Mutating a nanobody against a putative Micrococcales kinase

The nanobody covers a mixed surface on a putative kinase from Micrococcales: a hydrophobic helix near the C-terminus, a loop bearing a tryptophan with arginines close by, and a stretch where aspartates lie among nonpolar side chains. All structures and binding outcomes here are computed by a structure prediction model, not measured.

Target sequence: MSSVSPATPPVRVVLLCGPAGSGKSYLARAMAREGWVRLSIDELAWEQGLRHHPLPDERLARLNEELQDRLLATVARGDDVVVDASFWSRRRREDYRSLPYPRAVEVEVWYLRTPEPVLRTRIAARTNSGPDDVALTQDVLTGFLAGFEVPTPDEGRLRVIDADEG

Starting nanobody: QVQLVESGGGLVQPGGSLRLSCAASGFTLSNYWNYWVRQAPGKGPEWLSHMSDDGSTIKYTDSVKGRFTISRDNAKNTLYLQMNSLKPDDTAVYYCVALLPDLGWSLYWGQGTQVTVSS

This is the structural model for those sequences.
């Protein structure tokens, strides 16, 4: 006999999905002002003193484990939560959907779909030049962005947000 | 302490082959997306190929499809580019790049290796 649907609605978990420059942090901060708990992988890295890359393997693993631990603890408190990370890969999105949540959850990926020229401009502003001042041209940035695995509905609940919906 | 070191470049005649290596030390390549980029004299850099962190996705730019093959040996922590049927237009400095999409879009570049294709 399965339990009857509770009077308490499931905890909402939103995974923000998009490359750097897609506007994830802006949206996540707006959600936080409306009562969502915001978990940010960049802020967690800053808290742990992680200032330069590439990171040692142990540090990267610990960072990812801490993000998951904080997510599970937030859900245990019954708080709706937005996870501000790239969720660039399908595997990472699938892993987060299948975490051992301590309560009933509704997990949804929100894909922030930003026009590619805007992404390229924002990423170029954030990214170091290559050796010998190799310029990060639009063509090279397009190639780097080709690694992004666009989410699809067969993964689970998905919401697509265009940049001008903010 | 952290390094990406390309090797295997050199002078080769048109139609020849080279295998480039990119050895990483101080971090594990398969935690990152791995890319090959080249820059020919007087031109902007050109993306050539990438492999996803777990190796499940591989892509190539059109100009190298069928001639170049990206691969990685995780036990040696080394990325490879096998380049066949080389043309003078392939003359360039070749770079490997490790990308972590989170944490501010972190790119880490090797120093490059020169490939020259000429008779």
């Amino acid at each position: 006999m399965s339990s009857v649907s509770p009077a308490t609605p499931p905890v909402r978990v939103v995974l923000l999905c998009g490359p750097a420059g897609s506007g994830k942090s802006y949206l996540a901060r707006a959600m936080a002002r409306e009562g969502w708990v915001r978990l940010s992988i960049d802020e967690l890295a800053w808290e742990q003193g992680l200032r330069h890359h590439p990171l040692p393997d142990e540090r990267l693993a610990r960072l990812n484990e801490e993000l998951q631990d904080r997510l599970l603890a937030t859900v245990a408190r019954g708080d709706d939560v937005v996870v501000d990370a790239s969720f660039w890969s399908r595997r990472r999105r699938e892993d987060y959907r299948s975490l051992p949540y301590p309560r009933a959850v509704e997990v949804e990926v929100w894909y922030l779909r930003t026009p590619e020229p805007v992404l390229r401009t924002r990423i170029a502003a954030r990214t170091n030049s290559g050796p010998d001042d190799v310029a990060l041209t639009q063509d090279v940035l397009t190639g780097f962005l080709a690694g992004f695995e666009v989410p699809t509905p067969d993964e689970g609940r998905l919401r697509v947000i265009d940049a001008d919906e903010g | 302490q952290v390094q990406l070191v390309e090797s295997g470049g050199g002078l080769v005649q048109p139609g020849g082959s080279l295998r480039l290596s990119c050895a990483a030390s101080g971090f594990t390549l398969s935690n990152y997306w791995n890319y090959w980029v080249r820059q020919a004299p007087g031109k902007g850099p050109e993306w050539l190929s990438h492999m996803s962190d777990d190796g499940s996705t591989i892509k190539y730019t059109d100009s190298v499809k069928g001639r170049f093959t990206i691969s990685r040996d995780n036990a040696k922590n080394t990325l490879y580019l096998q380049m066949n049927s080389l043309k003078p237009d392939d003359t360039a400095v070749y770079y490997c790049v490790a990308l972590l999409p989170d944490l501010g879009w972190s790119l880490y570049w090797g120093q490059g290796t020169q490939v020259t294709v000429s008779s």

Numbering is sequential along each chain and follows no antibody scheme. Mutations are always in the binder, whose variable loops are CDR1, CDR2 and CDR3. Each mutant is compared with its parent, the best design so far.

1. What does H50V+I58T do to the starting design? The modelled interface improves, and this mutant becomes the parent. In CDR2, His50 lay against target Ala146 and Gly147, whereas valine only grazes Gly147; position 58 makes no lasting contact either way. Binder Pro45 and Trp47 gain backbone hydrogen bonds to target Thr137 and Asp139. A smaller residue at 50 may let the framework settle against the helix, though neither mutation is tested alone.

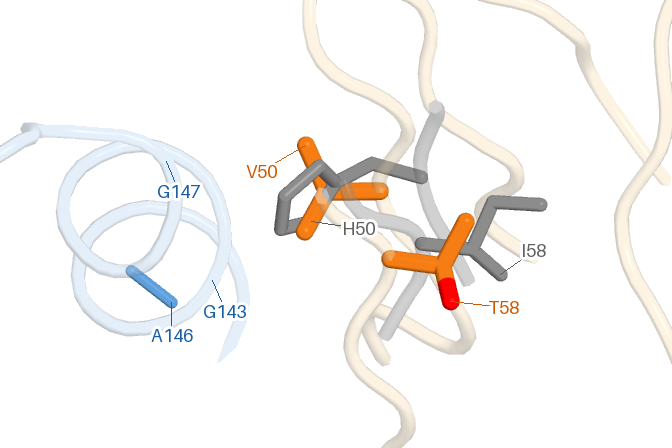
H50V+I58T near target Gly143, Ala146 and Gly147, with old side chains gray, new ones orange and target residues blue. Only one of the repeated predictions is pictured each time, with dashes for its possible hydrogen bonds; the text goes by what most predictions agree on, which may be fewer bonds.

2. How does Y35I+Y108F fare? It is predicted to bind more weakly, so the parent stays. Tyr35 in CDR1 rests on target Gly143 and Phe144 and hydrogen-bonds to the Phe144 backbone. Isoleucine, shorter and without a hydroxyl, merely brushes target Val140. In CDR3, Phe108 keeps the tyrosine's contact with target Pro54, making position 35 the likelier cause.

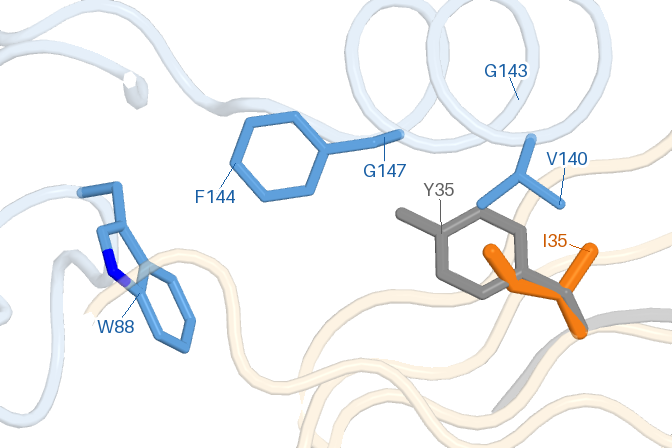
Y35I with target Val140, Gly143 and Phe144.

3. What follows from G26T+T28Y in CDR1? The pair is predicted to be tolerated, without benefit, and is not kept. Tyr28 loses the threonine's side-chain hydrogen bond to target Asp57, but leans against that residue and retains the backbone hydrogen bond, which may be enough. Position 26 stays at the fringe of the interface.

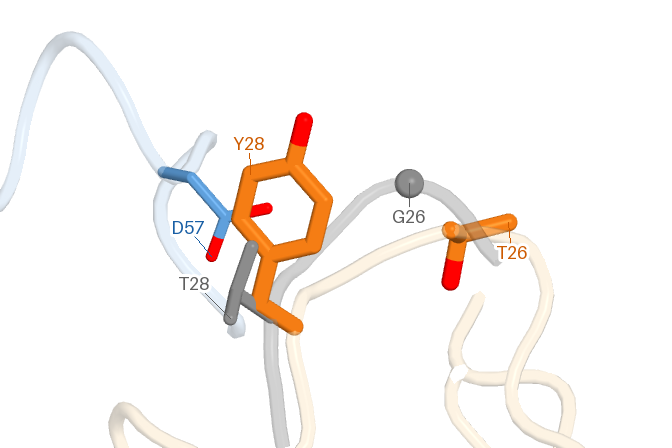
G26T+T28Y beside target Asp57.

4. What happens with W105G+L107F in CDR3? The modelled interface deteriorates, and the parent stands. Binder Trp105 nestles among target Ala20, Trp88, Ile123 and Phe144, and glycine keeps none of these contacts. Phe107 meets target Phe144 as leucine did, although binder Trp109 loses touch with it. Vacating a hydrophobic pocket is probably the main cost.

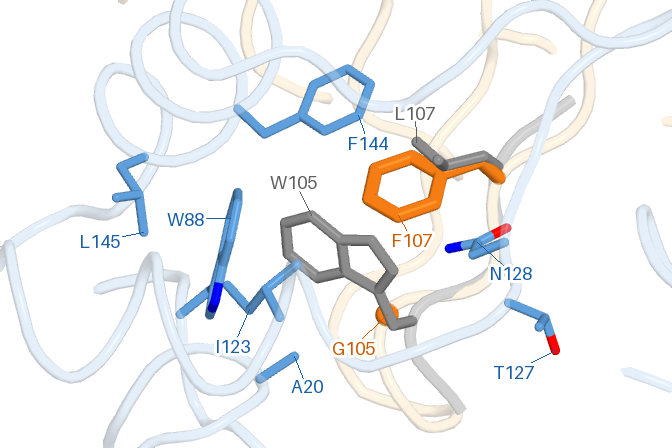
W105G+L107F among target Ala20, Trp88, Ile123 and Phe144.

5. Does T28S+D54F make a difference? It is predicted to be advantageous, and both mutations pass into the new parent. Ser28 preserves the threonine's hydrogen bonds to target Asp57. In CDR2, Asp54 scarcely reached target Arg91, while phenylalanine lies against both Ser89 and Arg91. Binder Ser52 and Ser56 also gain hydrogen bonds to target Glu149. Aromatic rings pair well with arginine's flat, charged group, which may explain the gain.

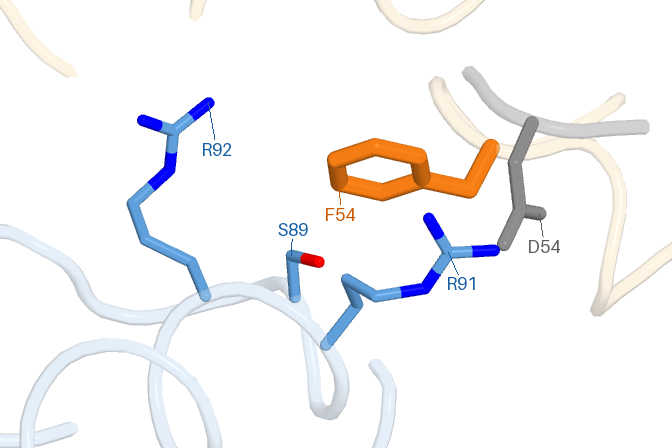
D54F with target Ser89, Arg91 and Arg92.

6. How does the interface respond to S28F+L103S? It deteriorates in the model, and the mutant is dropped. Leu103 in CDR3 sits among target Ile41, His53 and Leu63; serine hydrogen-bonds to target Asp42 but gives up that packing. Phe28 touches target Asp57 without the hydrogen bonds Ser28 made. Either loss could contribute.

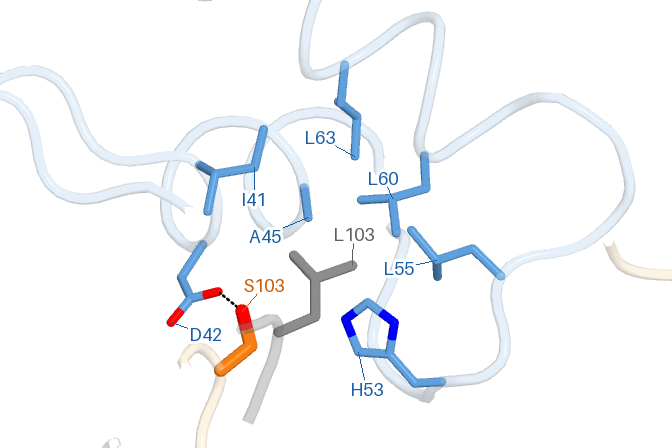
L103S with target Ile41, Asp42, His53 and Leu63.

7. What is the effect of F54D+W105A? Weaker binding is predicted, so the parent is retained. Asp54 forms a salt bridge with target Arg91 in place of the aromatic packing, and CDR2 loses contacts with target Glu149. Ala105 only skims target Ala20, its methyl group apparently too small for the space tryptophan filled. The two effects cannot be separated here.

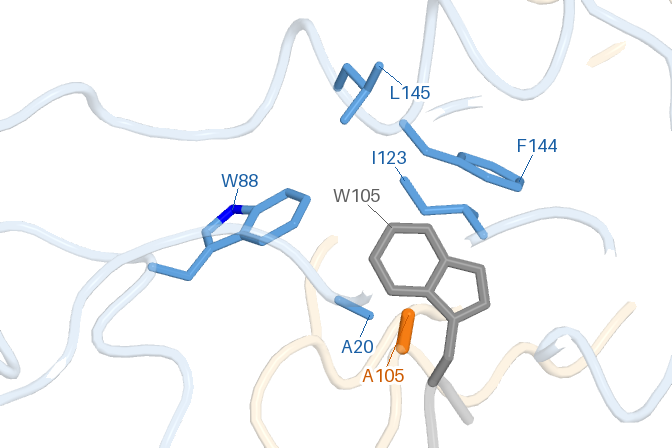
W105A among target Ala20, Trp88, Ile123 and Phe144.

8. Where does S28G+P101V lead? The modelled interface is about as good as before, and the parent stays. Gly28 keeps the backbone hydrogen bond to target Asp57, suggesting that a hydroxyl is dispensable here. In CDR3, Val101 maintains the proline's contact with target Trp88 and adds Ser86, while binder Ser56 and Ser106 lose hydrogen bonds. Gains and losses may cancel.

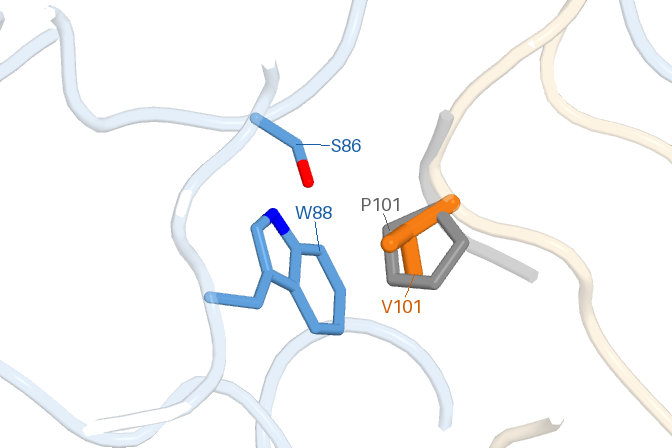
P101V beside target Ser86 and Trp88.

9. What about G26V+K59L? It is predicted to be severely damaging and is discarded. Lys59 in CDR2 lies along target Ala146 and hydrogen-bonds to its backbone, which a leucine side chain cannot do. Val26 loses the glycine's faint contact with target Leu55 and Pro56. The whole binder shifts, and its Tyr35 no longer rests on target Phe144. Losing the lysine anchor may be responsible, but so may restricting the backbone at position 26.

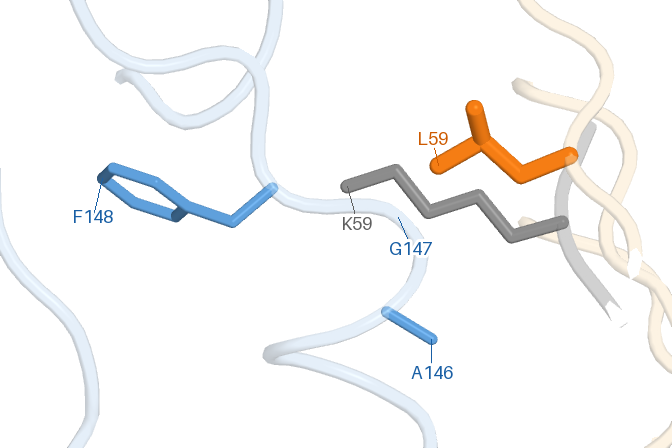
K59L with target Ala146, Gly147 and Phe148.

10. How does D102E+Y108F compare with the parent? Predicted binding is essentially unchanged, and neither mutation is adopted. Asp102 in CDR3 hydrogen-bonds to target Ser86. The longer glutamate bonds to the target backbone from Ser86 to Trp88 and forms a salt bridge with Arg92, but leaves Ile41 and Ala85, apparently an even trade. Phe108 again holds target Pro54, so the tyrosine hydroxyl seems unnecessary.

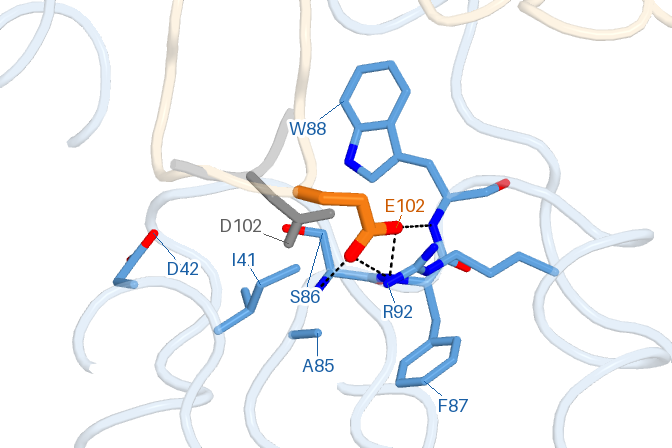
D102E with target Ser86, Phe87, Trp88 and Arg92.

11. What comes of D53E+G104Y? The pair is predicted to be neutral, leaving the parent in place. Binder Asp53 and Gly104 had only glancing contacts with target Ser89 and Asp42, respectively. Glu53 now makes a salt bridge with target Arg92, and Tyr104 lies against target Asp42 and bonds to its backbone. The contacts do not explain why these additions bring no gain.

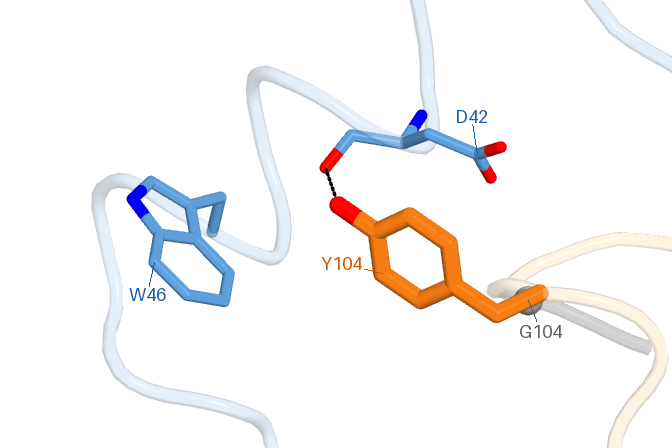
G104Y near target Asp42 and Trp46.

12. What does S52A+L103S bring about? The modelled interface deteriorates sharply, and the mutant is set aside. Ala52 in CDR2 lacks the hydroxyl that bonded to target Glu149. Ser103 again bonds to target Asp42 while abandoning Ile41, His53 and Leu63, and binder Trp33 loses its hydrogen bond to target Gly147. A polar contact seems a poor substitute for leucine's packing, though both L103S mutants carry another change.

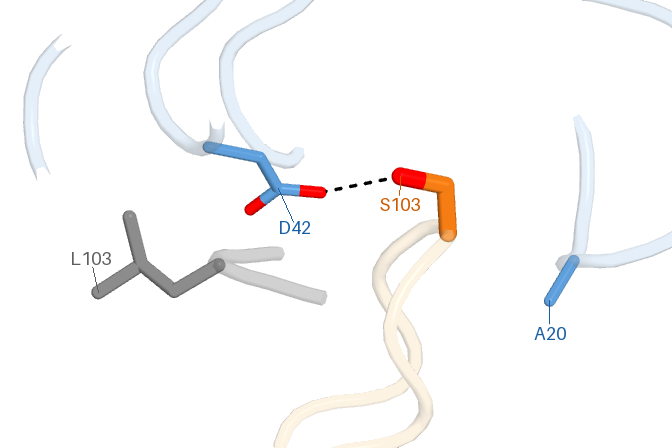
L103S near target Ala20 and Asp42, with the old binder laid onto the new pose.

13. How does V50H+W105G turn out? Much weaker binding is predicted, and the parent is kept. His50 regains contact with target Ala146, but the framework's backbone hydrogen bonds to target Thr137 and Asp139 vanish, mirroring the first mutant. Gly105 again empties the pocket by target Trp88 and Phe144. The two losses plausibly add up.

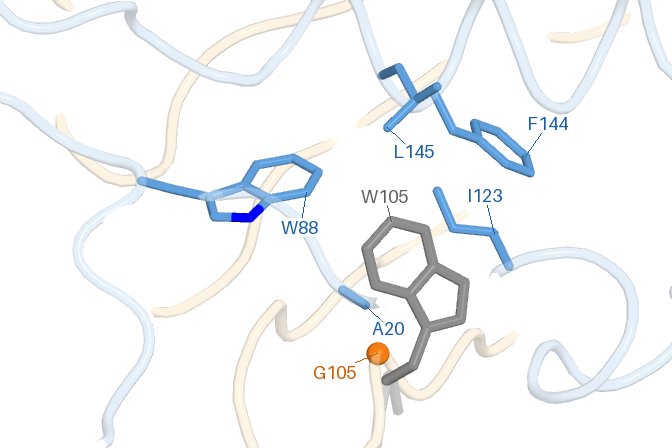
W105G among target Ala20, Trp88, Ile123 and Phe144.

14. What changes with W33S+T57D? This pair is predicted to be damaging and goes no further. Trp33 in CDR1 spans target Trp88, Ser89 and Gly147 and bonds to the Gly147 backbone, whereas serine hardly reaches this surface. In CDR2, Thr57 hydrogen-bonds to target Glu149, and aspartate instead puts one negative charge beside another. Lost packing and repulsion may both matter.

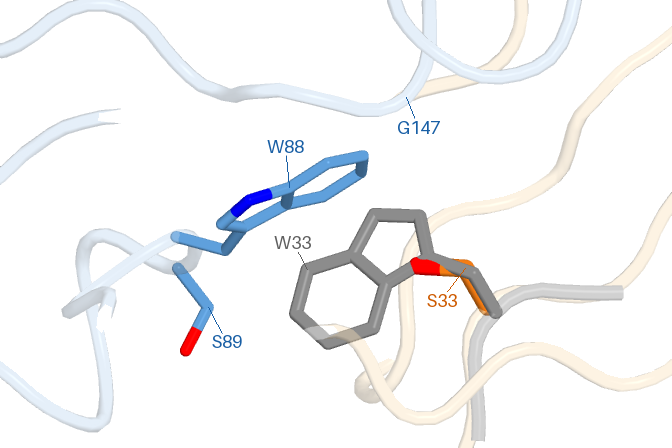
W33S with target Trp88, Ser89 and Gly147.

15. What results from L100N+L107I in CDR3? The mutant is predicted to bind more tightly and becomes the parent. Asn100 grazes target Leu60 as leucine did, and Ile107 retains the contact with target Phe144. Binder Tyr32 gains contact with target Leu60, while binder Leu103 leaves target Ile41 and binder Ser106 loses its hydrogen bond to target His53. These changes offer no clear reason for the improvement.

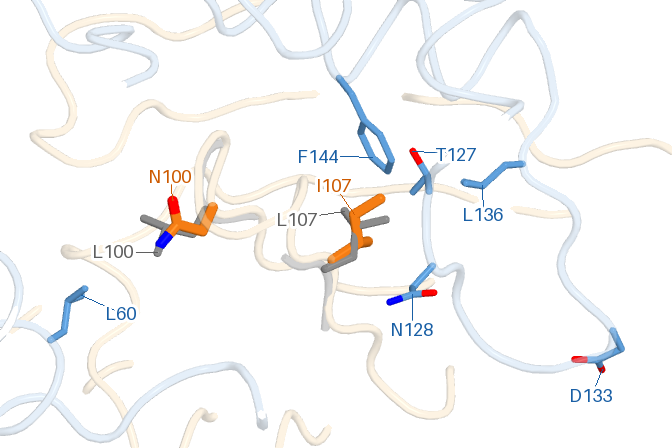
L100N+L107I with target Leu60, Leu136 and Phe144.

16. Does G26S+S56A alter anything? The modelled interface holds about level, and the parent remains. Ser26 lightly touches the target from Leu55 to Asp57, much as glycine did, and binder position 56 is only marginally in contact with target Glu149 before and after. Small changes at such peripheral sites probably count for little.

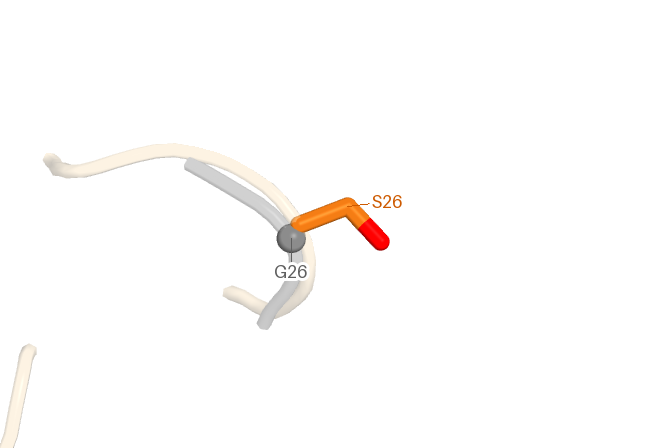
G26S, with no target residue close enough to be drawn.

The best design overall is mutant 15, which carries T28S+H50V+D54F+I58T+L100N+L107I. Its interface is modelled with confidence and is predicted to be far better than that of the starting nanobody.

Final sequence: QVQLVESGGGLVQPGGSLRLSCAASGFSLSNYWNYWVRQAPGKGPEWLSVMSDFGSTTKYTDSVKGRFTISRDNAKNTLYLQMNSLKPDDTAVYYCVALNPDLGWSIYWGQGTQVTVSS

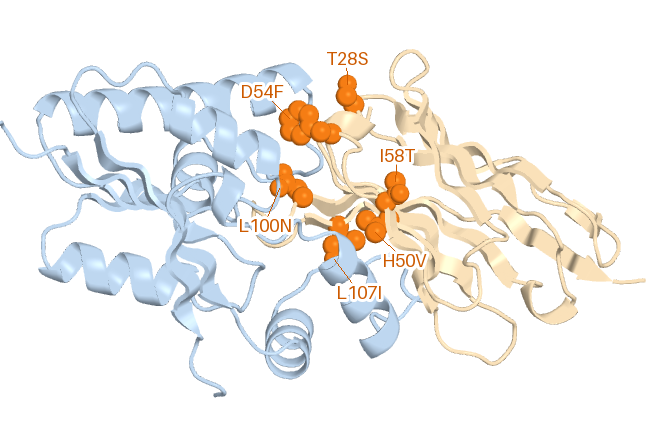
The final complex, with the target pale blue, the binder pale orange and side chains that differ from the start as orange spheres.

What, then, does this target want from a binder? Because the mutations come in pairs, single-position lessons are inferences. The predictions favor large aromatics around target Trp88 and Phe144, supplied by binder Trp33, Tyr35 and Trp105, and a hydrophobic Leu103 against target His53 and Leu63. In CDR2 they favor a compact Val50, an aromatic Phe54 beside target Arg91, and hydrogen-bond donors: Ser52 and Thr57 for target Glu149, and Lys59 for the backbone of target Ala146. Binder Asn100 and Ile107 are favored together, for unclear reasons.

The predictions argue against shrinking the binder's hydrophobic anchors, removing those donors or placing an acid at position 57. There is more latitude at binder position 28, provided its backbone still bonds to target Asp57, at 102, where either acid serves, and at 108, where phenylalanine can replace tyrosine. Extra contacts alone, even salt bridges, do not ensure a better modelled interface.